The target is an aldehyde-activating protein from Xanthomonadaceae, possibly a single domain of it: MRQEATPLPLSIPACQPGHRPQLVTTHGAPHRYRIGGPAPATFHIECCRCGKATTPSTSRALTEGRWTEPTGQHRIPLSHLSRAREQLFAHLATAAHAA

The starting binder is an antibody Fv: VH: QVQLQESGAELVRPGASVKLSCKASGYTFDDDYINWVKQRPGQGLEWIGNIDLDNGKINYNQKFKDKATLTVDKSSNTAYIQLSSPTSEDSAVYYCTRYENFIEYWGQGTTLTVSA VL: DIQLTQSPALMSASPGEKVTMTCSASSSVDLYYWYQQKPRSSPKPWIYLIARVASGVPARFSGSGSGTSYSLTISSMEAEDAATYYCQQAQSTPYTFGGGTKLELK

Structure prediction before any mutation:
Amino acid sequence: MRQEATPLPLSIPACQPGHRPQLVTTHGAPHRYRIGGPAPATFHIECCRCGKATTPSTSRALTEGRWTEPTGQHRIPLSHLSRAREQLFAHLATAAHAA
Amino acid sequence: QVQLQESGAELVRPGASVKLSCKASGYTFDDDYINWVKQRPGQGLEWIGNIDLDNGKINYNQKFKDKATLTVDKSSNTAYIQLSSPTSEDSAVYYCTRYENFIEYWGQGTTLTVSA
Amino acid sequence: DIQLTQSPALMSASPGEKVTMTCSASSSVDLYYWYQQKPRSSPKPWIYLIARVASGVPARFSGSGSGTSYSLTISSMEAEDAATYYCQQAQSTPYTFGGGTKLELK
Repeated sequence: MRQEATPLPLSIPACQPGHRPQLVTTHGAPHRYRIGGPAPATFHIECCRCGKATTPSTSRALTEGRWTEPTGQHRIPLSHLSRAREQLFAHLATAAHAA
Repeated sequence: QVQLQESGAELVRPGASVKLSCKASGYTFDDDYINWVKQRPGQGLEWIGNIDLDNGKINYNQKFKDKATLTVDKSSNTAYIQLSSPTSEDSAVYYCTRYENFIEYWGQGTTLTVSA
Repeated sequence: DIQLTQSPALMSASPGEKVTMTCSASSSVDLYYWYQQKPRSSPKPWIYLIARVASGVPARFSGSGSGTSYSLTISSMEAEDAATYYCQQAQSTPYTFGGGTKLELK
């Protein structure tokens, strides 16, 4: 998997003053969840100073909405990203077979 | 697999405080919230608030701040909603909900009936 | 608070008909959800955001919209689609739901 980090869009406020959250685009899939053709790009937002991220998603809009959600319920610890990504790709693999 | 098991139906008199429960089972995330949603017949759905299962942080819908009290018991992975001074307007189905990644899980709902 | 107005409140469709229902927000919303609810069941997540259908949702369902106006479309009505559909916003607290659109089989 290959990742690209960019600053948040200007319309998305930073989590706290002085923090520099990043929008991360991930290309490729976890090894066990290869689903045939090229894996879809996935997105998440993370901040190393907060130690928080959104769960990976194939939707940029959902990712941005989860980051800005005011209660914080759609943010996870950075250490949980790998498991969240595997869960996403397990779901994508199941949906591909059901089609 | 995450499951949300809500407590059984309740019939209470007006003014008799009631406490409903929502137990999360399966894989547990310390960073997850439990949301509570009220549904009256014919009235649609209202978000009451949420509570962090790990640290007990609460976000209330201001409409329910004086009616509902959200708590958690971290050791049993159970969230609670307590309704103070129930009236007939509190008769509803109460759902708890939780996200795991992109998947939203709903409890089966608890019917509360407040009768004279 | 962001108010969501769903229309119509009640509608009927025969098998095979195209169904469209709408959700209007009092302020611009980028983060919204659709739910399907059948009698004696909890609401089920149906469409995330504009157009992402949930796992297990038939391909005949789609969503669209932008700003303050969003819609859910069924390309060809089936009997199992009879239900009440709710939209929800999570743009700001309190989260709010639309009043629902009850879809009946004609």

The site centers on a target loop spanning E69 to H74, with helices on either side. Heavy-chain Y33, N35, N50 and Y99 and light-chain Y95 surround this loop, while other binder residues reach target L62, G65, R66, R83 and Q87. Numbering is sequential along each chain.

Every structure and statement about binding here comes from computation, not experiment. Each step is compared with the baseline, the best design so far.

## Step 1: heavy-chain 102

Heavy-chain F102M makes computed binding go up sharply and enters the baseline. The phenylalanine in this CDR-H3 position lies against target R66, whereas methionine reaches T55. Light-chain L31 gains contact with target E69 and H74, and heavy-chain N50 replaces light-chain Y95 as a hydrogen-bond partner of Q73. A slimmer, flexible side chain may let the surrounding loops settle closer.

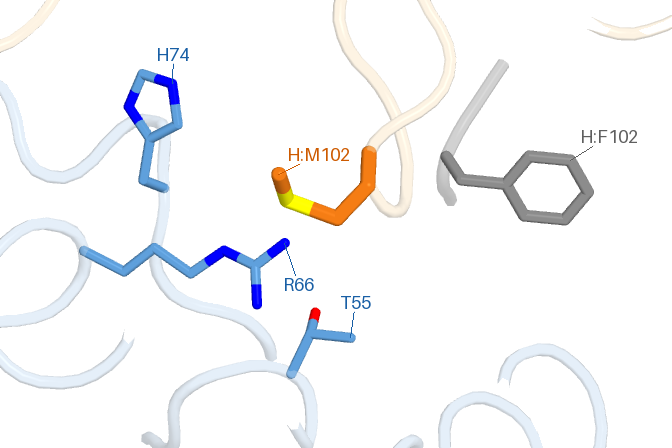
Heavy-chain F102M near target T55, R66 and H74, with the old side chain gray, the new one orange and target residues blue. Here and below, any dashes link polar atoms that lie close in one sampled model; the discussion ignores those that don't recur across predictions.

## Step 2: light-chain 31

Light-chain L31M ranks far worse. Leucine in CDR-L1 touches target G65, R66, E69 and H74, but methionine keeps only G65. Heavy-chain W47 and M102 also lose their contacts with target T71 and T55. Both side chains are hydrophobic, so leucine's branched shape probably matters.

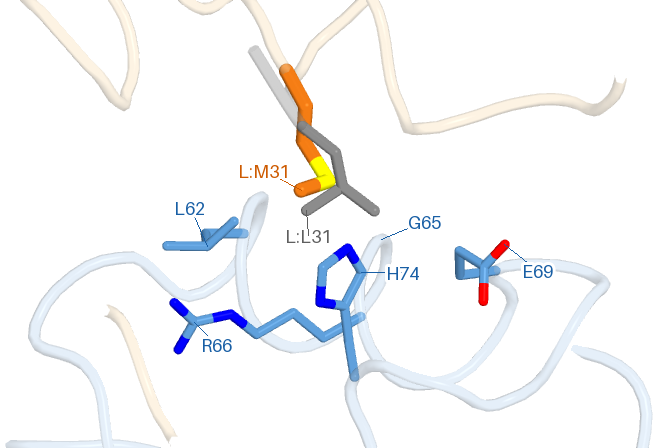
Light-chain L31M with target L62, G65, R66, E69 and H74.

## Step 3: light-chain 95

Light-chain Y95R is predicted to weaken binding. This CDR-L3 tyrosine rests against target E69 and T71 and hydrogen-bonds to both. Arginine makes no lasting contact, although it could in principle pair with the glutamate. The binder shifts, and new heavy-chain contacts with target L62, R66 and Q87 apparently fail to compensate.

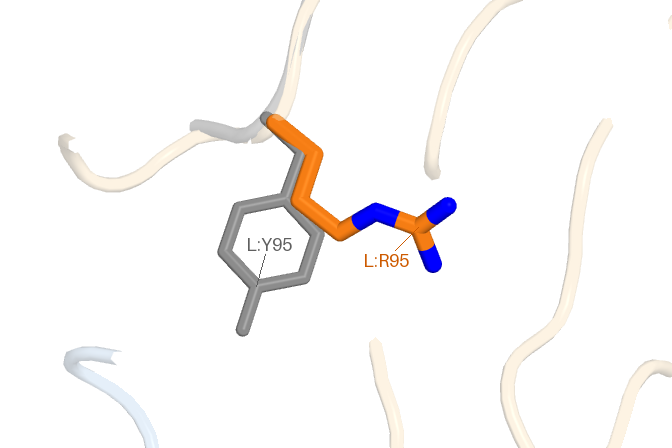
Light-chain Y95R, with no target residue close enough to be drawn.

## Step 4: heavy-chain 31, 101 and 102

Heavy-chain D31Y+N101W+M102L underperforms badly in silico. Y31 extends the aspartate's contact with target P77 to I76 and H80. W101 meets target T55 and hydrogen-bonds through its backbone to R66, where asparagine only grazed R83. However, L102 gives up T55 and merely brushes R66, the binder moves, and light-chain L31 loses target H74. No single swap can be blamed.

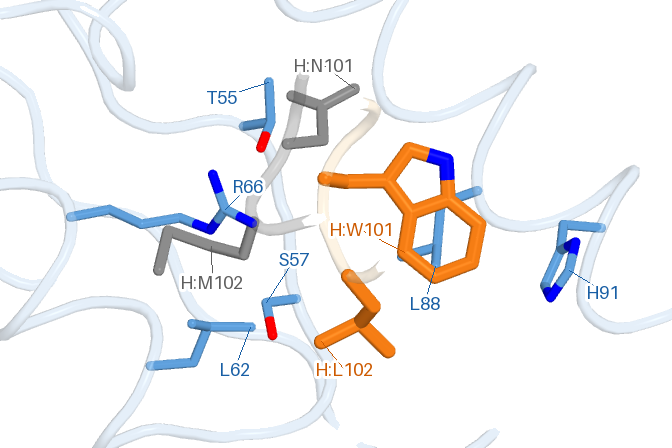
Heavy-chain N101W+M102L with target T55, S57, L62, R66, L88 and H91.

## Step 5: heavy-chain 31 and 33, light-chain 95

With heavy-chain D31N+Y33F and light-chain Y95K, the design is much less likely to bind, by the model. No reliable placement emerges, so the new contacts are unknown. In the baseline, heavy-chain Y33 in CDR-H1 lies along target T71, G72 and Q73 and hydrogen-bonds to the backbone of T71 and G72. Removing both its hydroxyl and the light-chain tyrosine plausibly loosens the hold on this loop, though the swaps cannot be separated.

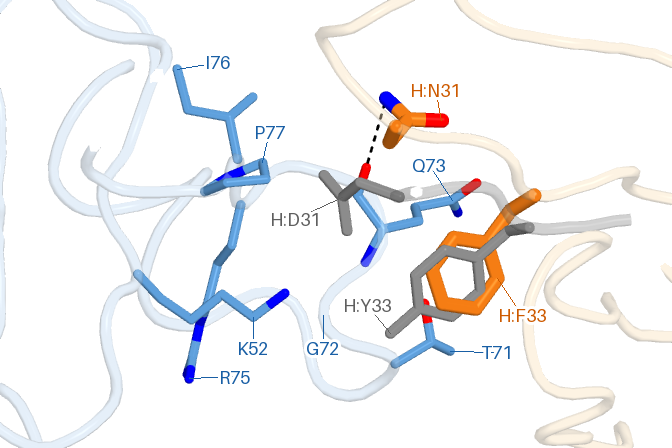
Heavy-chain D31N+Y33F with target K52, T71, G72, Q73, R75, I76 and P77.

## Step 6: heavy-chain 35

Heavy-chain N35E sends computed binding steeply down and leaves the complex poorly defined. The asparagine hydrogen-bonds to target Q73. Glutamate is longer, charged and unable to donate a side-chain hydrogen bond, any of which could disrupt that pairing.

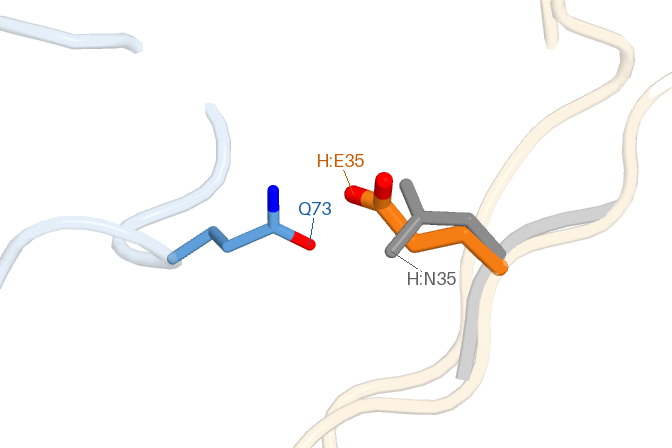
Heavy-chain N35E laid onto the earlier design's pose, with target Q73.

## Step 7: light-chain 95

Light-chain Y95P ranks much worse, and the model cannot place the binder with confidence. Proline has neither the aromatic face nor the hydroxyl that tyrosine presents to target E69 and T71, and it constrains the backbone. Together with the arginine result, this suggests that the position needs both packing and hydrogen bonding.

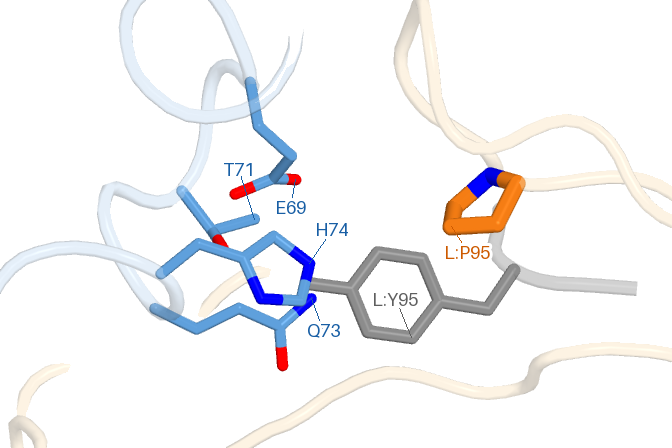
Light-chain Y95P with target E69, T71, Q73 and H74.

## Step 8: heavy-chain 31, 33 and 99

Heavy-chain D31L+Y33W+Y99R is predicted to weaken binding greatly, with no dependable arrangement of the chains. The swaps replace the aspartate beside target P77, the tyrosine along T71 to Q73, and the CDR-H3 tyrosine against Q73 and H74. Tryptophan may be too bulky and arginine a poor substitute for a ring, but their effects are confounded.

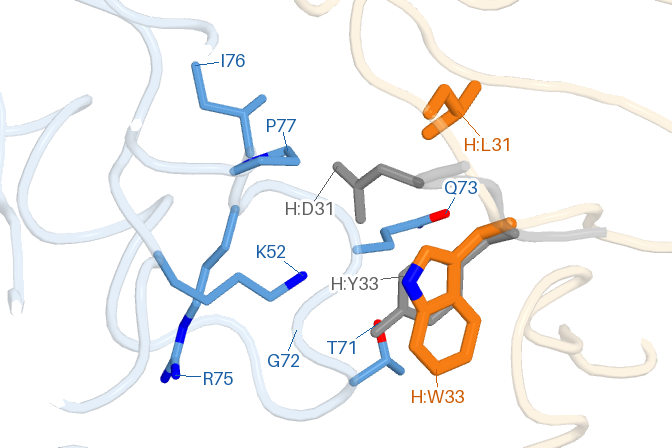
Heavy-chain D31L+Y33W with target K52, T71, G72, Q73, R75, I76 and P77.

## Step 9: heavy-chain 99

Heavy-chain Y99D heavily underperforms in silico, and its position on the target is uncertain. Tyrosine offers a broad surface to target Q73 and H74. A short, charged aspartate probably cannot cover it and would be costly to bury.

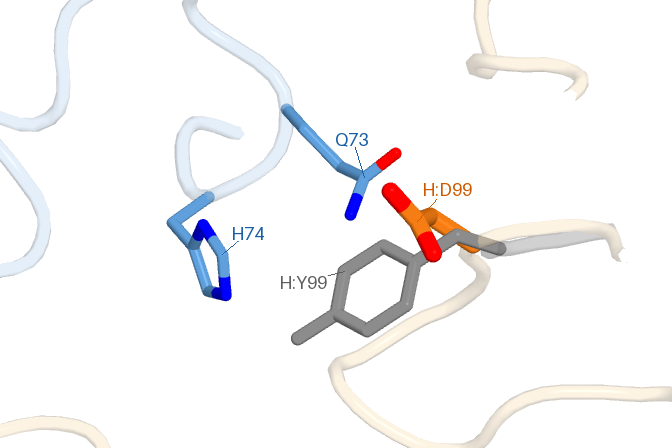
Heavy-chain Y99D laid onto the earlier design's pose, with target Q73 and H74.

## Step 10: heavy-chain 33

Computed binding drops sharply with heavy-chain Y33K, and no trustworthy complex results. Lysine can donate hydrogen bonds, but it lacks the flat ring that covers target T71, G72 and Q73. The loop appears to favor tyrosine's particular pairing of ring and hydroxyl.

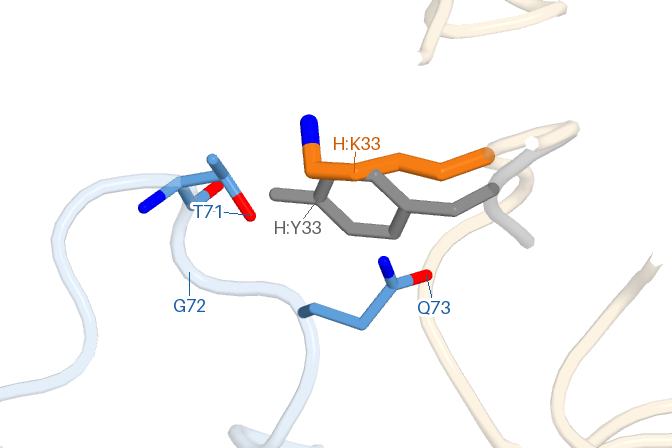
Heavy-chain Y33K with target T71, G72 and Q73.

## Step 11: heavy-chain 30 and 103, light-chain 52

Heavy-chain D30I+I103F with light-chain R52T is predicted to strengthen binding, and all are carried into the baseline. Where aspartate only skimmed target H80, I30 nestles against I76, R83, A84 and Q87 and makes a backbone hydrogen bond to H80. F103 reaches target H91, whereas isoleucine had no stable contact. Light-chain R52 had touched that histidine, while T52 sits loosely by target S59 and L62.

The binder shifts, moving heavy-chain M102 from target T55 to L88 and H91. Added hydrophobic coverage of the helix may explain the gain, but no swap is tested alone.

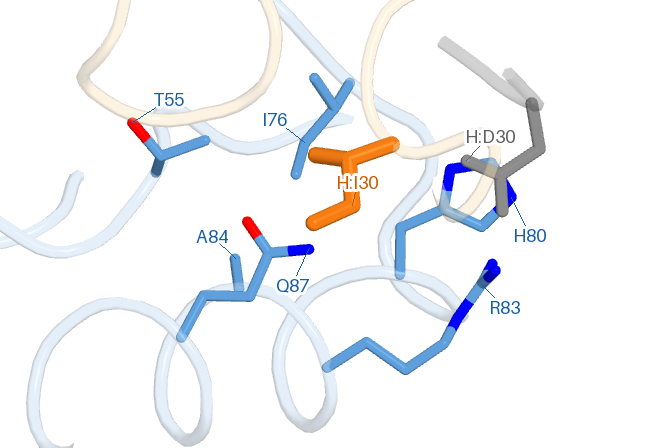
Heavy-chain D30I with target T55, I76, H80, R83, A84 and Q87.

## Step 12: heavy-chain 102

Heavy-chain M102K makes the design far less likely to bind, by the model. Methionine lies against target L88 and H91, while lysine only brushes T58 and R66. Neighboring heavy-chain N101 also loses target T55 and A84. Lysine is similarly flexible, so its charge is the likely problem near a leucine and an arginine.

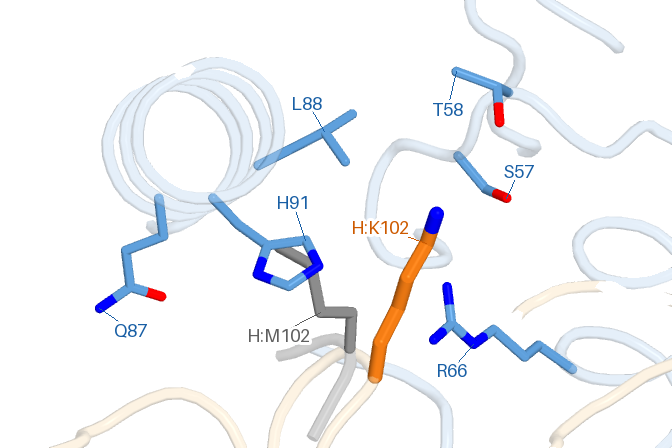
Heavy-chain M102K with target S57, T58, R66, Q87, L88 and H91.

## Step 13: heavy-chain 101

Heavy-chain N101Y outperforms the baseline in silico and is kept. Asparagine touches target T55, A84 and Q87 and hydrogen-bonds to A84 and Q87. Tyrosine retains the packing, extends it to I76, H80 and R83, and hydrogen-bonds to H80 instead. The backbones of heavy-chain E100 and M102 now bond to target Q87, although heavy-chain I30 loses I76 and its bond to H80. The ring seems to fill the space along the helix more fully.

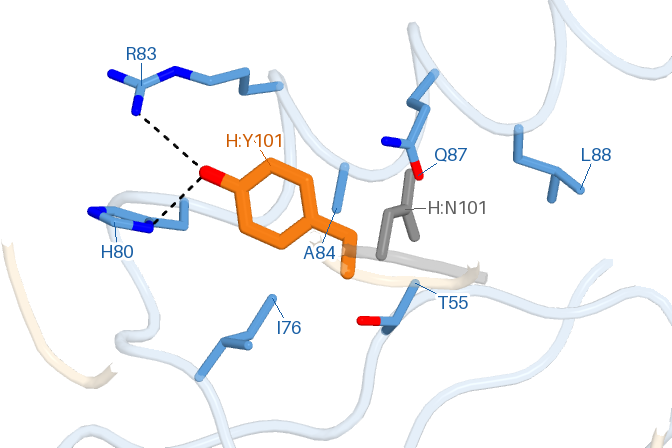
Heavy-chain N101Y with target T55, I76, H80, R83, A84, Q87 and L88.

## Step 14: light-chain 31

Light-chain L31V lowers computed binding. Valine keeps target G65 and picks up L62, but loses leucine's contacts with R66 and E69. Light-chain Y33 also loses its hydrogen bond to target H74. Since methionine also ranks worse here, both reach and branching appear to count.

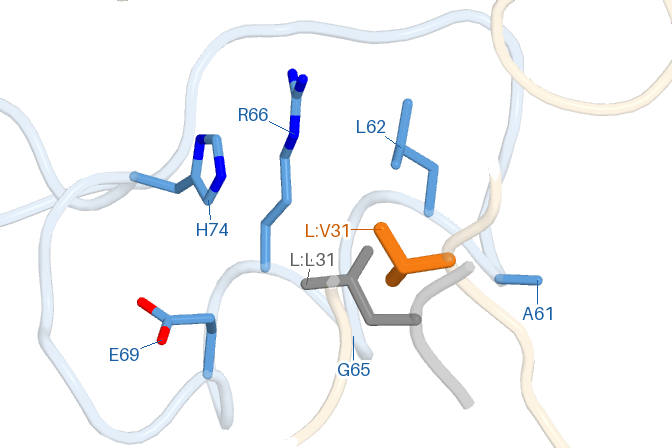
Light-chain L31V with target A61, L62, G65, R66, E69 and H74.

## Step 15: heavy-chain 31 and 99, light-chain 55

Heavy-chain D31N+Y99Q with light-chain S55V ranks far worse and yields no credible binding geometry. In the baseline, D31 touches target P77, Y99 covers Q73 and H74, and S55 only grazes H91. Losing the tyrosine is a plausible cause, given step 9, but the other swaps may contribute.

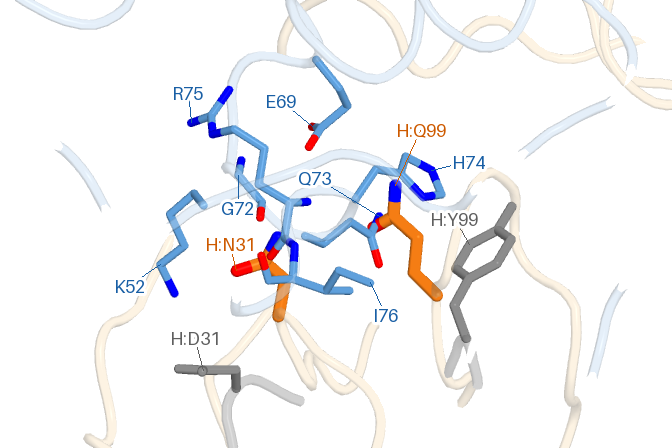
Heavy-chain D31N+Y99Q laid onto the earlier design's pose, with target K52, E69, G72, Q73, H74, R75 and I76.

## Step 16: light-chain 49

Light-chain L49Q leaves computed binding essentially unchanged, and the baseline keeps leucine. Either side chain in this CDR-L2 position rests against target A61 and L62, although heavy-chain D31 loses target P77 in the variant. The contact apparently tolerates a polar residue of similar size.

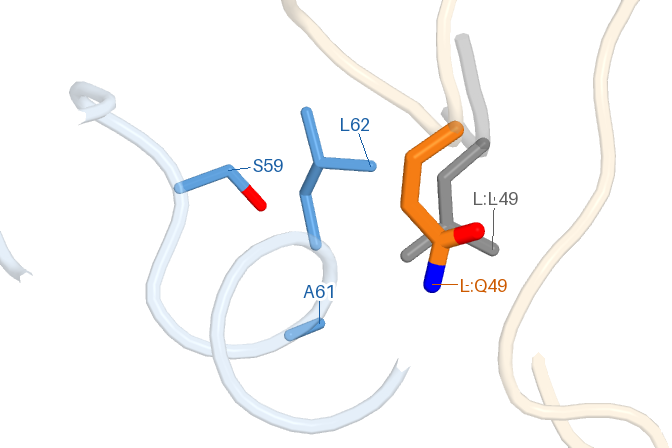
Light-chain L49Q with target S59, A61 and L62.

## The resulting design

The best design carries heavy-chain D30I+N101Y+F102M+I103F and light-chain R52T. It ranks far better than the start, and its interface is predicted with confidence.

Its sequence is: VH: QVQLQESGAELVRPGASVKLSCKASGYTFIDDYINWVKQRPGQGLEWIGNIDLDNGKINYNQKFKDKATLTVDKSSNTAYIQLSSPTSEDSAVYYCTRYEYMFEYWGQGTTLTVSA VL: DIQLTQSPALMSASPGEKVTMTCSASSSVDLYYWYQQKPRSSPKPWIYLIATVASGVPARFSGSGSGTSYSLTISSMEAEDAATYYCQQAQSTPYTFGGGTKLELK

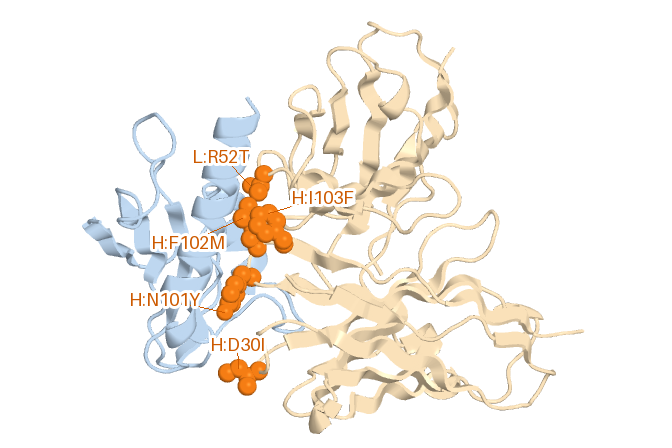
The whole final complex, with the target pale blue, the binder pale orange and side chains that differ from the start as orange spheres.

## What the target wants

Around the target loop from E69 to H74, the predictions favor aromatic packing combined with neutral hydrogen-bonding groups. This means tyrosine at heavy-chain 33 and 99 and light-chain 95, with asparagine at heavy-chain 35 to meet target Q73. Leucine at light-chain 31 suits target G65, R66 and E69 better than methionine or valine does.

Along the target helix from H80 to H91, the predictions favor large, uncharged CDR-H3 side chains: tyrosine at heavy-chain 101 and flexible methionine at 102. Heavy-chain I30 and F103 and light-chain T52 are supported only as a group. Light-chain 49 accepts leucine or glutamine, and heavy-chain 31 is unresolved because it never changes alone.

The swaps to avoid, by the model, are those that remove the loop-facing tyrosines or put a charge at heavy-chain 35 or 102. Nearly every such change brings a large predicted loss of binding.